# Reading a nanobody's grip on a bacterial glutamate methyltransferase, one swap at a time

The surface to think about here is a mostly helical patch on the target, protein-glutamate O-methyltransferase from Bacteria. It mixes greasy and aromatic side chains with charged ones: lysine and arginine in one area, several glutamates in others. Nearby loops add a proline and more charge. The binder is a nanobody, and it covers this patch with all three of its variable loops (CDR1, CDR2 and CDR3).

Target sequence: MFTKLYYDILTDLIYKNTGIVFDEKKKYFVENRVKEHMEELGISSLKEYIYRLKVDKNVLKDFISKITVNETYFYREYYHLKALARLVQTENFGYPVKVLSIPCSTGEEPYSIAIVLNEVLENPLKFEVVGVDIDRNALERAKEGIYGKRSVSKLPSEYLEKYFDETPDGRWRVKEILRRRVRFYEGNILDRLFMKGLGTFHYVFCKNLLIYFDDRARMQAINNLYDIMADGGYLFLGHAESVSRSSSLFEPVKIEGTILYRKAVEEEEDEW

Starting nanobody: EVQLVESGGGLVQAGGSLRLSCVASGITFLPLELAWYRQPPGNERDWVATIFLALPEYADSVKGRFTVSRDNAKNTLYLQMNSLEPEDTATYYCWDFDNKIWGQGTLVTVSS

Computed backbone of the complex, before any changes:
Amino acid sequence: MFTKLYYDILTDLIYKNTGIVFDEKKKYFVENRVKEHMEELGISSLKEYIYRLKVDKNVLKDFISKITVNETYFYREYYHLKALARLVQTENFGYPVKVLSIPCSTGEEPYSIAIVLNEVLENPLKFEVVGVDIDRNALERAKEGIYGKRSVSKLPSEYLEKYFDETPDGRWRVKEILRRRVRFYEGNILDRLFMKGLGTFHYVFCKNLLIYFDDRARMQAINNLYDIMADGGYLFLGHAESVSRSSSLFEPVKIEGTILYRKAVEEEEDEW
Amino acid sequence: EVQLVESGGGLVQAGGSLRLSCVASGITFLPLELAWYRQPPGNERDWVATIFLALPEYADSVKGRFTVSRDNAKNTLYLQMNSLEPEDTATYYCWDFDNKIWGQGTLVTVSS
């Protein structure tokens, strides 16, 4: 059990490094993850643990990894994948089609996107997918591309056979044809220089992240996404997420029974 | 011009099987989402199954008995119908969600 003082120190460290806000209702979650990490490090004192977080970047990154929620699965919210497939056929951004998944967690979303793009374009050289997450451990799993039955349970069996190799222990590894087209980077959506360094994207999936930010961090994230999107590009958000307060930046578009957000085409500035 | 032509219908005894085909012609790009519907005699057209790329979805009345599939190289949608019941008697239509066009239908009659 944490004192309020230690809990506030821990949540401040999380906020400074991620922009994510934890309230008192999440206290048991943070406590459990800290207890696990302290046990792995052989530390019994919370005071000593907090000192280690402040002076050791690797301990801090591992803490952030344990605190971030990263459970996901293939073909989650497949109506977004249907919308992507339809847009790729009708929009003309040129090749390769560029898609960003942020946060990408353990990589199921980037690989699901790659499957859909390969099926629609019928040429893996015509697309690139970038996955970004702050969770270093999730990204290591994403780069390996090995998944259990629960993670792949919603994939069509045809695609499981086509795009995966079964491992000896009954798991599935994404085939190289897809892995070659997906790149993973550790980074923070709030880091403007990092985000600009990724390049420009036609489609951006930013699901289940903005809801955890305060207003300042949310607006910074939205501006950073806007800056790396192609003109007329599309932003995919989670069920409960909206950028309606940014209506000058994004135009809502209804596709496949869901709302996407299209980057507004800038008008030329009037000259004085 | 896009056209859809169904085939494979006929008369079958209860418990039997049929495989329906729907061939698309005149398409300019791969149909992403295709469906089977059926119209029982004297009734409205009911949804049977949909396939988005390779992801199928079924009406409750046909789950476990019918299988939808597609062969993109042949521009063909299939419906494998097993364990047929007299209530499956209908004209079966394919539907292309992308081009918003129906086929002409193929009649399936299931006798007791």
């Amino acid at each position: 059990m944490f004192t309020k003082l230690y809990y506030d120190i821990l949540t401040d460290l999380i906020y400074k490094n991620t922009g994510i806000v934890f309230d008192e209702k999440k206290k048991y979650f943070v406590e459990n993850r800290v207890k696990e990490h302290m046990e792995e490090l052989g530390i019994s004192s919370l005071k000593e643990y907090i000192y280690r977080l402040k002076v050791d970047k690797n301990v801090l990154k591992d803490f952030i990894s344990k605190i971030t929620v990263n459970e996901t699965y293939f073909y989650r919210e497949y109506y977004h994948l249907k919308a992507l497939a339809r847009l790729v056929q009708t929009e003309n951004f040129g090749y390769p089609v560029k898609v960003l998944s942020i946060p990408c967690s353990t990589g199921e979303e980037p690989y699901s996107i790659a499957i859909v793009l390969n099926e629609v374009l019928e040429n893996p050289l015509k697309f690139e997918v970038v996955g970004v997450d702050i969770d270093r451990n999730a990204l290591e799993r994403a780069k390996e591309g090995i998944y259990g039955k629960r993670s792949v349970s919603k994939l069509p069996s045809e695609y499981l056979e086509k795009y995966f190799d079964e491992t000896p222990d009954g798991r599935w590894r994404v085939k190289e044809i897809l892995r070659r087209r997906v790149r993973f980077y550790e980074g923070n959506i709030l880091d403007r220089l990092f985000m600009k360094g990724l390049g420009t994207f036609h489609y951006v999936f930013c699901k289940n992240l903005l809801i955890y930010f305060d207003d300042r961090a949310r607006m910074q994230a939205i501006n950073n996404l806007y800056d790396i999107m192609a003109d007329g590009g599309y932003l995919f958000l989670g069920h409960a997420e909206s950028v309606s307060r940014s209506s000058s930046l994004f135009e809502p578009v209804k596709i496949e029974g869901t709302i996407l957000y299209r980057k507004a085409v800038e008008e030329e500035e009037d000259e004085w | 011009e896009v056209q859809l032509v169904e085939s494979g219908g006929g008369l079958v005894q209860a418990g039997g099987s049929l495989r329906l085909s729907c061939v698309a012609s005149g398409i300019t790009f791969l149909p992403l989402e295709l469906a089977w519907y059926r119209q029982p005699p004297g009734n409205e057209r009911d949804w049977v199954a949909t396939i988005f790329l390779a992801l199928p979805e079924y009406a409750d009345s046909v789950k476990g008995r019918f299988t939808v599939s597609r062969d993109n190289a042949k521009n063909t949608l299939y419906l494998q119908m097993n364990s047929l019941e007299p209530e499956d008697t209908a004209t079966y239509y394919c539907w292309d969600f992308d081009n918003k066009i129906w086929g002409q239908g193929t009649l399936v009659t299931v006798s007791s």

Numbering is sequential along each chain, not a standard antibody scheme. Everything below, structures and outcomes alike, is computed: a structure prediction model's interface score sets each label, and no assay has been run.

In the starting model, the binder's Glu33 (CDR1) forms salt bridges with the target's Lys82 and Arg86, and Asp98 (CDR3) also pairs with Arg86. From CDR2, Phe52 packs against target Leu81, Lys82 and Ala85, while Leu55 sits on Tyr78 and Pro156. Each mutant below is built on the current lead, meaning the best design so far, and a swap is carried forward only if the mutant becomes the new lead.

## 1. Glutamate 33 to phenylalanine

Engineered into the current lead, the glutamate 33 to phenylalanine swap is predicted to loosen binding to the target. The lead stays as it was. Glu33 is in CDR1, paired with target Lys82 and Arg86, though it also sits near the like-charged Glu256. With phenylalanine the model gives no pose worth trusting, so new contacts can't be read. The likely problem is charge: phenylalanine has none to offer two basic residues.

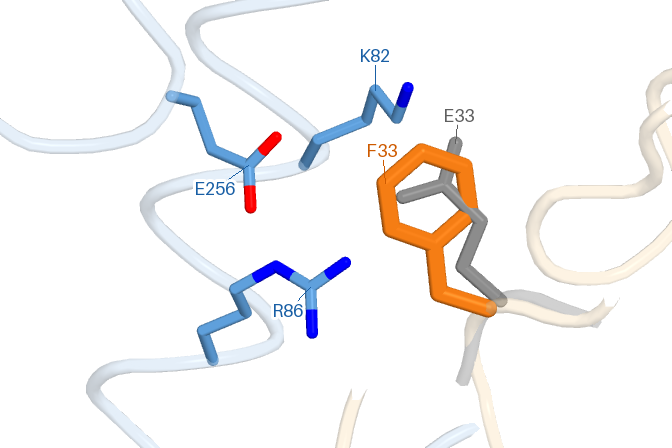
Close-up of glutamate 33 to phenylalanine, with the mutant laid onto the earlier design's pose: old side chain gray, new one orange, target residues Lys82, Arg86 and Glu256 blue. These views use one predicted model apiece and draw its polar contacts as dashes; the text goes by what most predictions agree on, which may be fewer bonds.

## 2. Leucine 30 to tyrosine

Relative to the current lead, leucine 30 to tyrosine is predicted to bind worse, so the lead is unchanged. Leu30, also in CDR1, touches the target through its backbone, which hydrogen-bonds to Gln89. Its side chain has no listed contact to lose. The tyrosine version has no reliable predicted pose, and the contacts don't explain the drop.

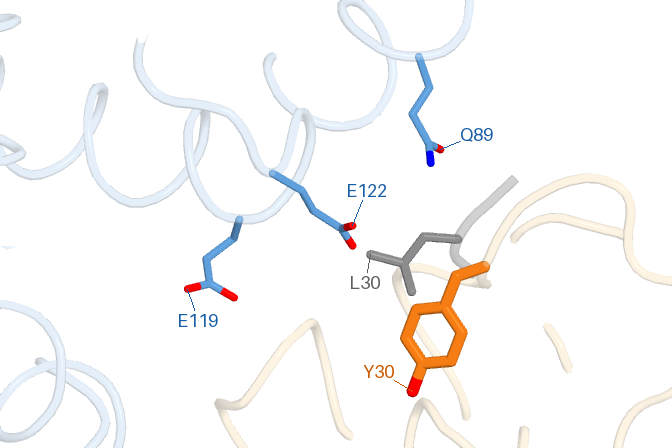
Close-up of leucine 30 to tyrosine, with target residues Gln89, Glu119 and Glu122.

## 3. Leucine 30 to phenylalanine, leucine 53 to lysine

For this binder, leucine 30 to phenylalanine together with leucine 53 to lysine is predicted to hinder binding. The lead holds. Position 30 again starts with its backbone bond to target Gln89, and Leu53, in CDR2, packs on target Glu119. A lysine near a glutamate sounds attractive on paper, but the model settles on no dependable pose, so there is no sign that such a pair forms. The two swaps arrive together, and this mutant can't say which one hurts.

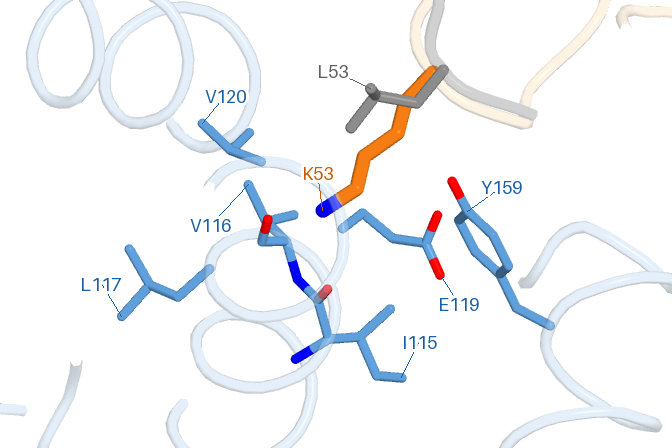
Close-up of leucine 53 to lysine, with the mutant laid onto the earlier design's pose and target residues Ile115, Val116, Leu117, Glu119, Val120 and Tyr159.

## 4. Leucine 30 to arginine, phenylalanine 52 to tryptophan

Looked at leucine 30 to arginine plus phenylalanine 52 to tryptophan today. Predicted call: the pair enhances binding, and this mutant becomes the current lead. Arg30 keeps the backbone bond to target Gln89 and adds a salt bridge to Glu122. In CDR2, Trp52 gives up Ala85 but packs on Tyr75, Tyr78, Leu81 and Lys82. Glu33 loses its salt bridge with Arg86 along the way. A plausible reading is that opposite charge helps at 30 and a larger aromatic surface helps at 52, but the pair isn't separated here.

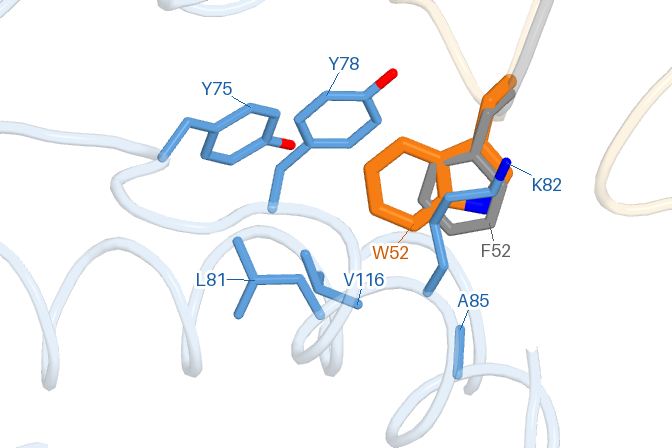
Close-up of phenylalanine 52 to tryptophan, with target residues Tyr75, Tyr78, Leu81, Lys82, Ala85 and Val116.

## 5. Leucine 32 to histidine, leucine 55 to tryptophan

The affinity conferred by leucine 32 to histidine with leucine 55 to tryptophan is predicted to trail that of the current lead, which stays in place. Leu32 (CDR1) packs on target Ala85 and Gln89; His32 holds no steady contact. Trp55 (CDR2) trades Tyr78 for Tyr159, keeps Pro156 and hydrogen-bonds to the backbone of Lys154. The whole pose shifts, with Trp52 losing Tyr75 and Ala54 losing Glu158, while Arg30 gains packing on Glu122. Histidine's greater polarity may suit this greasy contact poorly, but the blame can't be divided between the two swaps.

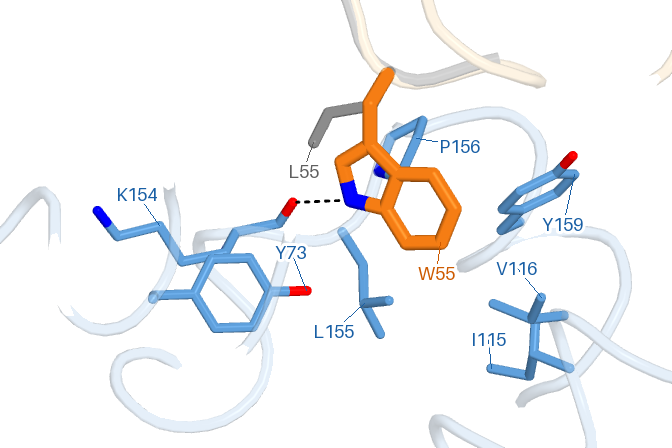
Close-up of leucine 55 to tryptophan, with the old binder laid onto the new pose and target residues Tyr73, Ile115, Val116, Lys154, Leu155, Pro156 and Tyr159.

## 6. Phenylalanine 29 to lysine

Were the binder to take on phenylalanine 29 to lysine, the predicted result would be an improvement in binding, and the swap is carried forward. Position 29 is at the edge of CDR1. Both the old phenylalanine and the new lysine only graze target Gln89, so the contacts don't account for the gain.

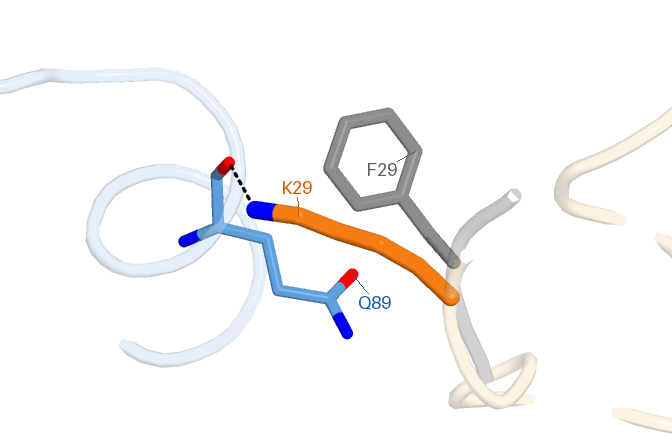
Close-up of phenylalanine 29 to lysine, with target residue Gln89.

## 7. Tryptophan 52 to phenylalanine, aspartate 98 to glutamine

Engineered into the current lead, tryptophan 52 to phenylalanine plus aspartate 98 to glutamine is predicted to loosen binding by a wide margin. The lead stays. Trp52 now packs on target Tyr75, Tyr78, Leu81, Lys82 and Val116, and Asp98 holds a salt bridge with Arg86. The mutant has no pose the model stands behind. It shrinks an aromatic side chain and removes a charge at once, and either loss could matter.

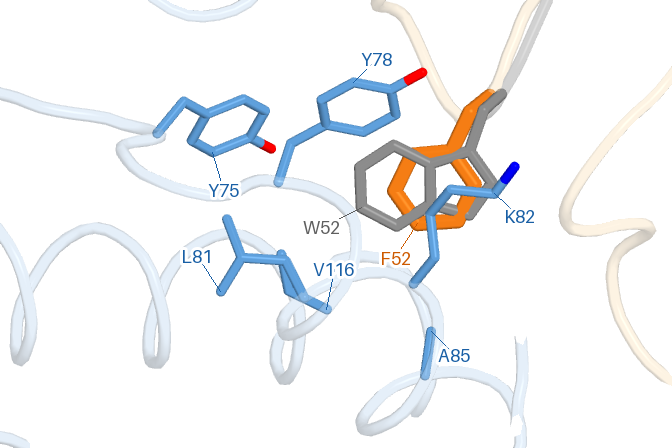
Close-up of tryptophan 52 to phenylalanine, with target residues Tyr75, Tyr78, Leu81, Lys82, Ala85 and Val116.

## 8. Phenylalanine 97 to aspartate

Relative to the current lead, phenylalanine 97 to aspartate is predicted to bind about the same, and it isn't carried forward. In CDR3, neither Phe97 nor Asp97 has a steady contact with the target. Elsewhere, Arg30 picks up a salt bridge with target Glu119, a hydrogen bond to that residue's backbone, and packing on Glu122. Those extra contacts don't move the overall prediction.

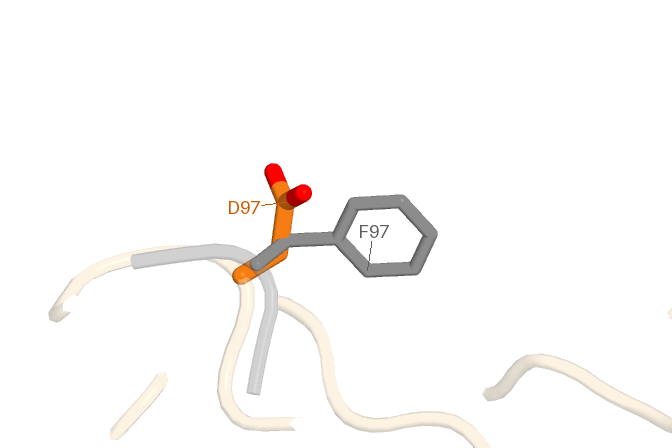
Close-up of phenylalanine 97 to aspartate, where no target residue is close enough to be drawn.

## 9. Alanine 54 to serine, glutamate 57 to phenylalanine

For this binder, alanine 54 to serine with glutamate 57 to phenylalanine is predicted to hinder binding, so the lead is unchanged. Both positions are in CDR2. Ser54 keeps its packing on target Pro156 and Tyr159 and its backbone bond to Tyr159, and it adds another hydrogen bond to Tyr159, but it loses Glu158. Phe57 packs on Tyr78, which Glu57 only brushes. On contacts alone this looks like a fair trade, so the drop is unexplained, and neither swap can be singled out.

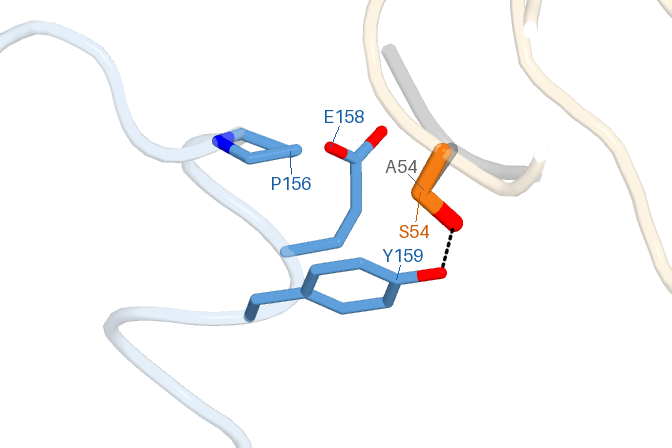
Close-up of alanine 54 to serine, with target residues Pro156, Glu158 and Tyr159.

## 10. Glutamate 57 to glutamine

Looked at glutamate 57 to glutamine today. Predicted call: it does next to nothing to binding, and the lead stays put. Gln57 makes a hydrogen bond to target Tyr78 where the glutamate has only a glancing contact, and Leu53 gains packing on Tyr159. Perhaps one polar bond here is simply worth little.

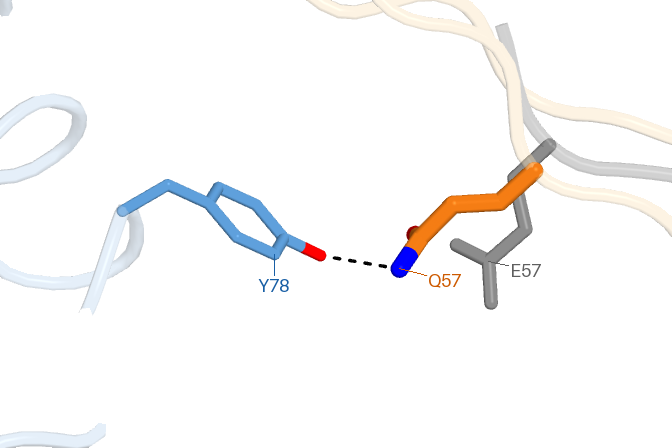
Close-up of glutamate 57 to glutamine, with target residue Tyr78.

## 11. Leucine 55 to proline

The affinity conferred by leucine 55 to proline is predicted to trail that of the current lead by a lot. The lead stays. Leu55 packs on target Tyr75, Tyr78 and Pro156, and the proline mutant has no trustworthy pose. Proline is nonpolar too, but smaller, so it probably can't cover the same greasy patch.

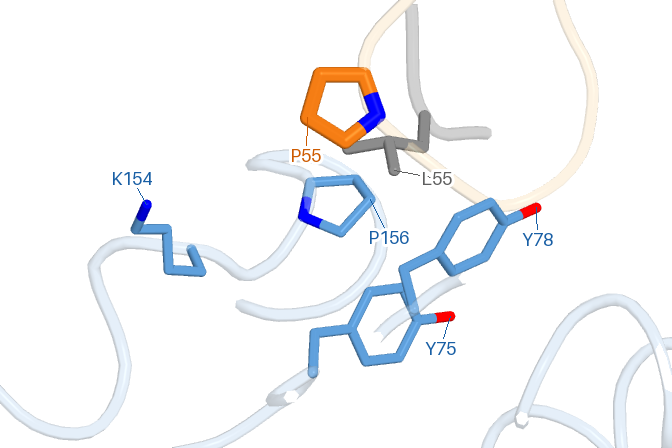
Close-up of leucine 55 to proline, with target residues Tyr75, Tyr78, Lys154 and Pro156.

## 12. Phenylalanine 97 to aspartate, aspartate 98 to glutamine

Were the binder to take on phenylalanine 97 to aspartate and aspartate 98 to glutamine together, the predicted result would be an improvement in binding, and this mutant becomes the current lead. Asp97 now forms the salt bridge with target Arg86 that Asp98 used to make, despite sitting near Glu256. Gln98 lightly touches Arg86 and Gln89, and Arg30 gains the same Glu119 and Glu122 contacts seen in mutant 8. The acid facing Arg86 has in effect moved over by one residue. Since the position 97 swap alone is predicted neutral, the gain seems to need the change at 98 as well.

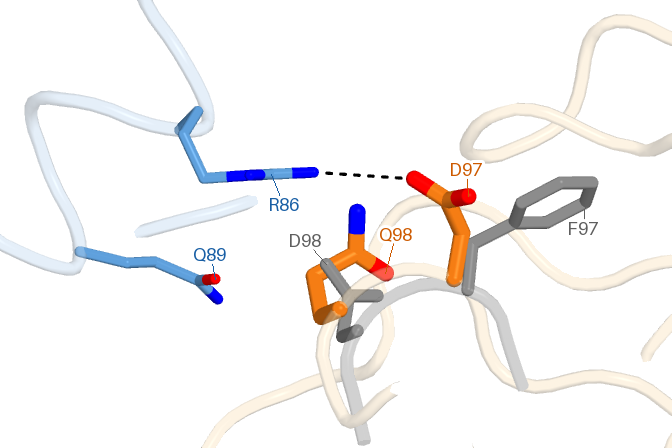
Close-up of phenylalanine 97 to aspartate and aspartate 98 to glutamine, with target residues Arg86 and Gln89.

## 13. Proline 31 to leucine

Engineered into the current lead, the proline 31 to leucine swap is predicted to tighten binding to the target, and it is carried forward. Position 31 is in CDR1, but neither side chain has a steady contact with the target. The contacts offer no reason for the gain.

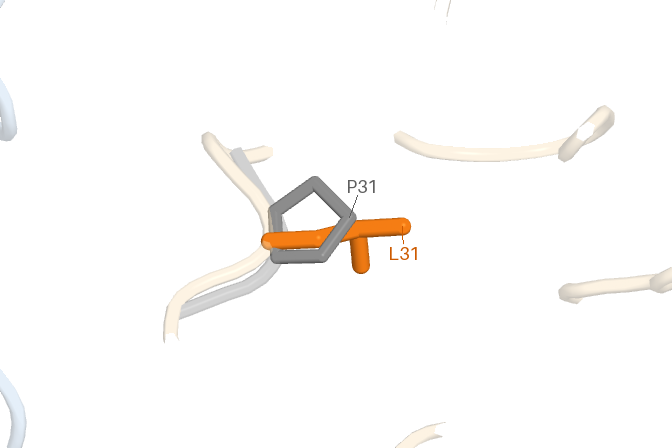
Close-up of proline 31 to leucine, where no target residue is close enough to be drawn.

## 14. Leucine 55 to glycine

Relative to the current lead, leucine 55 to glycine is predicted to bind far worse, and the lead remains. Glycine has no side chain to fill the space on target Tyr75 and Tyr78, and only skims Pro156. Its neighbors suffer too: Trp52 loses Tyr75, and Leu53 loses Val120 and Tyr159. Lost greasy bulk is the likely cause, in line with the proline result.

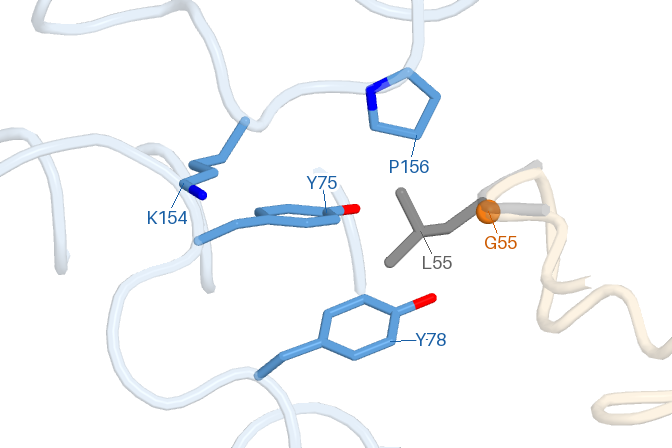
Close-up of leucine 55 to glycine, with target residues Tyr75, Tyr78, Lys154 and Pro156.

## 15. Leucine 32 to phenylalanine, alanine 54 to valine

For this binder, leucine 32 to phenylalanine plus alanine 54 to valine is predicted to hinder binding badly, leaving the lead as it is. Phe32 still packs on target Ala85, Gln89 and Val120 but loses Arg86. Val54 keeps Pro156, Glu158 and Tyr159 yet loses the backbone bond to Tyr159. Leu53 swaps Val120 and Tyr159 for Glu119, Glu33 regains Arg86, and the binder's Lys100 ends up near Arg86, like charge against like. Valine's extra bulk may be what costs the backbone bond, though the two swaps aren't tested apart.

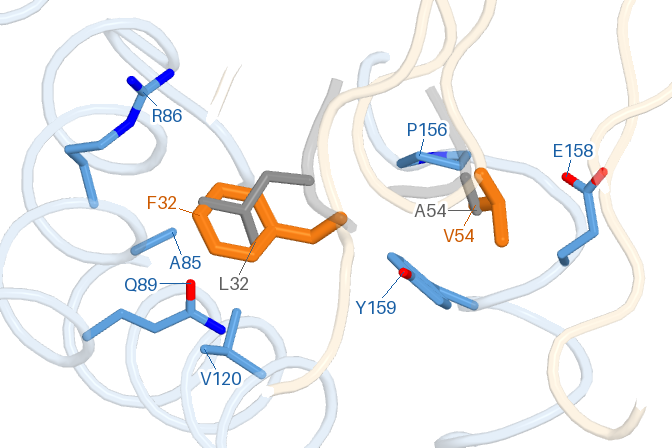
Close-up of leucine 32 to phenylalanine and alanine 54 to valine, with target residues Ala85, Arg86, Gln89, Val120, Pro156, Glu158 and Tyr159.

## 16. Tryptophan 52 to phenylalanine, glutamine 98 to aspartate

Looked at tryptophan 52 to phenylalanine with glutamine 98 to aspartate today. Predicted call: the pair sharply reduces binding, and the lead is kept. Phe52 packs only on target Lys82 and Ala85, losing Tyr75, Tyr78, Leu81 and Val116. Asp98 gains a salt bridge with Arg86 in place of Gln98's hydrogen bond to Gln89. Glu33 also regains Arg86, and Leu53 trades Tyr159 for Glu119. Added charge pairing doesn't rescue the mutant, and the smaller aromatic surface at 52 is a reasonable suspect, not a proven one.

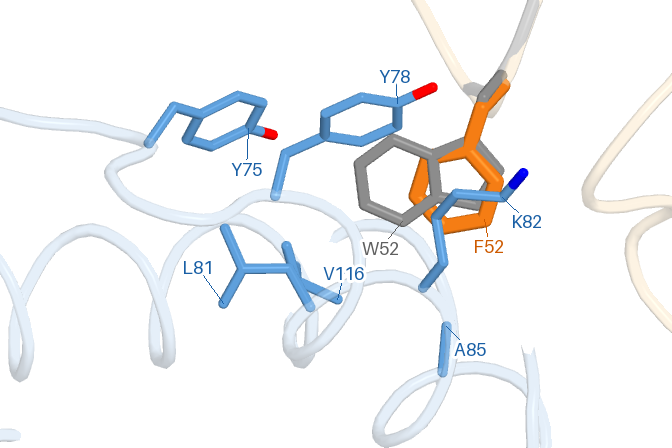
Close-up of tryptophan 52 to phenylalanine, with target residues Tyr75, Tyr78, Leu81, Lys82, Ala85 and Val116.

## Where the design ends up

The overall best is the mutant 13 design, carrying Lys29, Arg30, Leu31, Trp52, Asp97 and Gln98. It is predicted to bind far better than the starting nanobody, with a confidently modelled interface.

Final nanobody: EVQLVESGGGLVQAGGSLRLSCVASGITKRLLELAWYRQPPGNERDWVATIWLALPEYADSVKGRFTVSRDNAKNTLYLQMNSLEPEDTATYYCWDDQNKIWGQGTLVTVSS

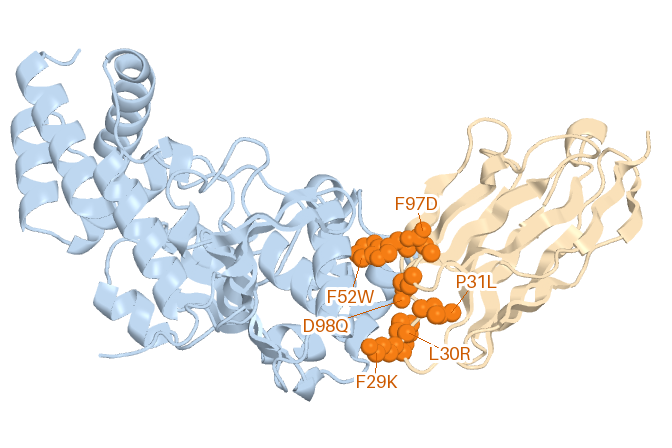
The whole final complex, target pale blue and binder pale orange, with the side chains that differ from the start shown as orange spheres.

## What this target wants from a binder

The predictions favor a greasy CDR2 core. Position 55 has the clearest case: leucine suits target Tyr75, Tyr78 and Pro156, and cutting it to proline or glycine is predicted to be costly each time. Position 52 seems to want tryptophan's broad aromatic face, though every test there has a second swap alongside. Leucine at 32 and alanine at 54 are best left alone for now, as replacements at both are predicted to do poorly, but only in combinations.

Around that core, the predictions favor matching charge. Keep an acid at 33 for Lys82 and Arg86, and place one at 97 for Arg86 with glutamine at 98. Arginine at 30 suits the glutamates at 119 and 122, whereas tyrosine there is predicted to hurt. Lysine at 29 and leucine at 31 are favored for reasons the contacts don't show, and position 57 is predicted to tolerate glutamine.

What to avoid, on these predictions, is trimming the greasy side chains at 52 and 55, or removing the acid at 33. Be wary, too, of counting contacts: several mutants gain hydrogen bonds or salt bridges and are still predicted to be no better, or worse.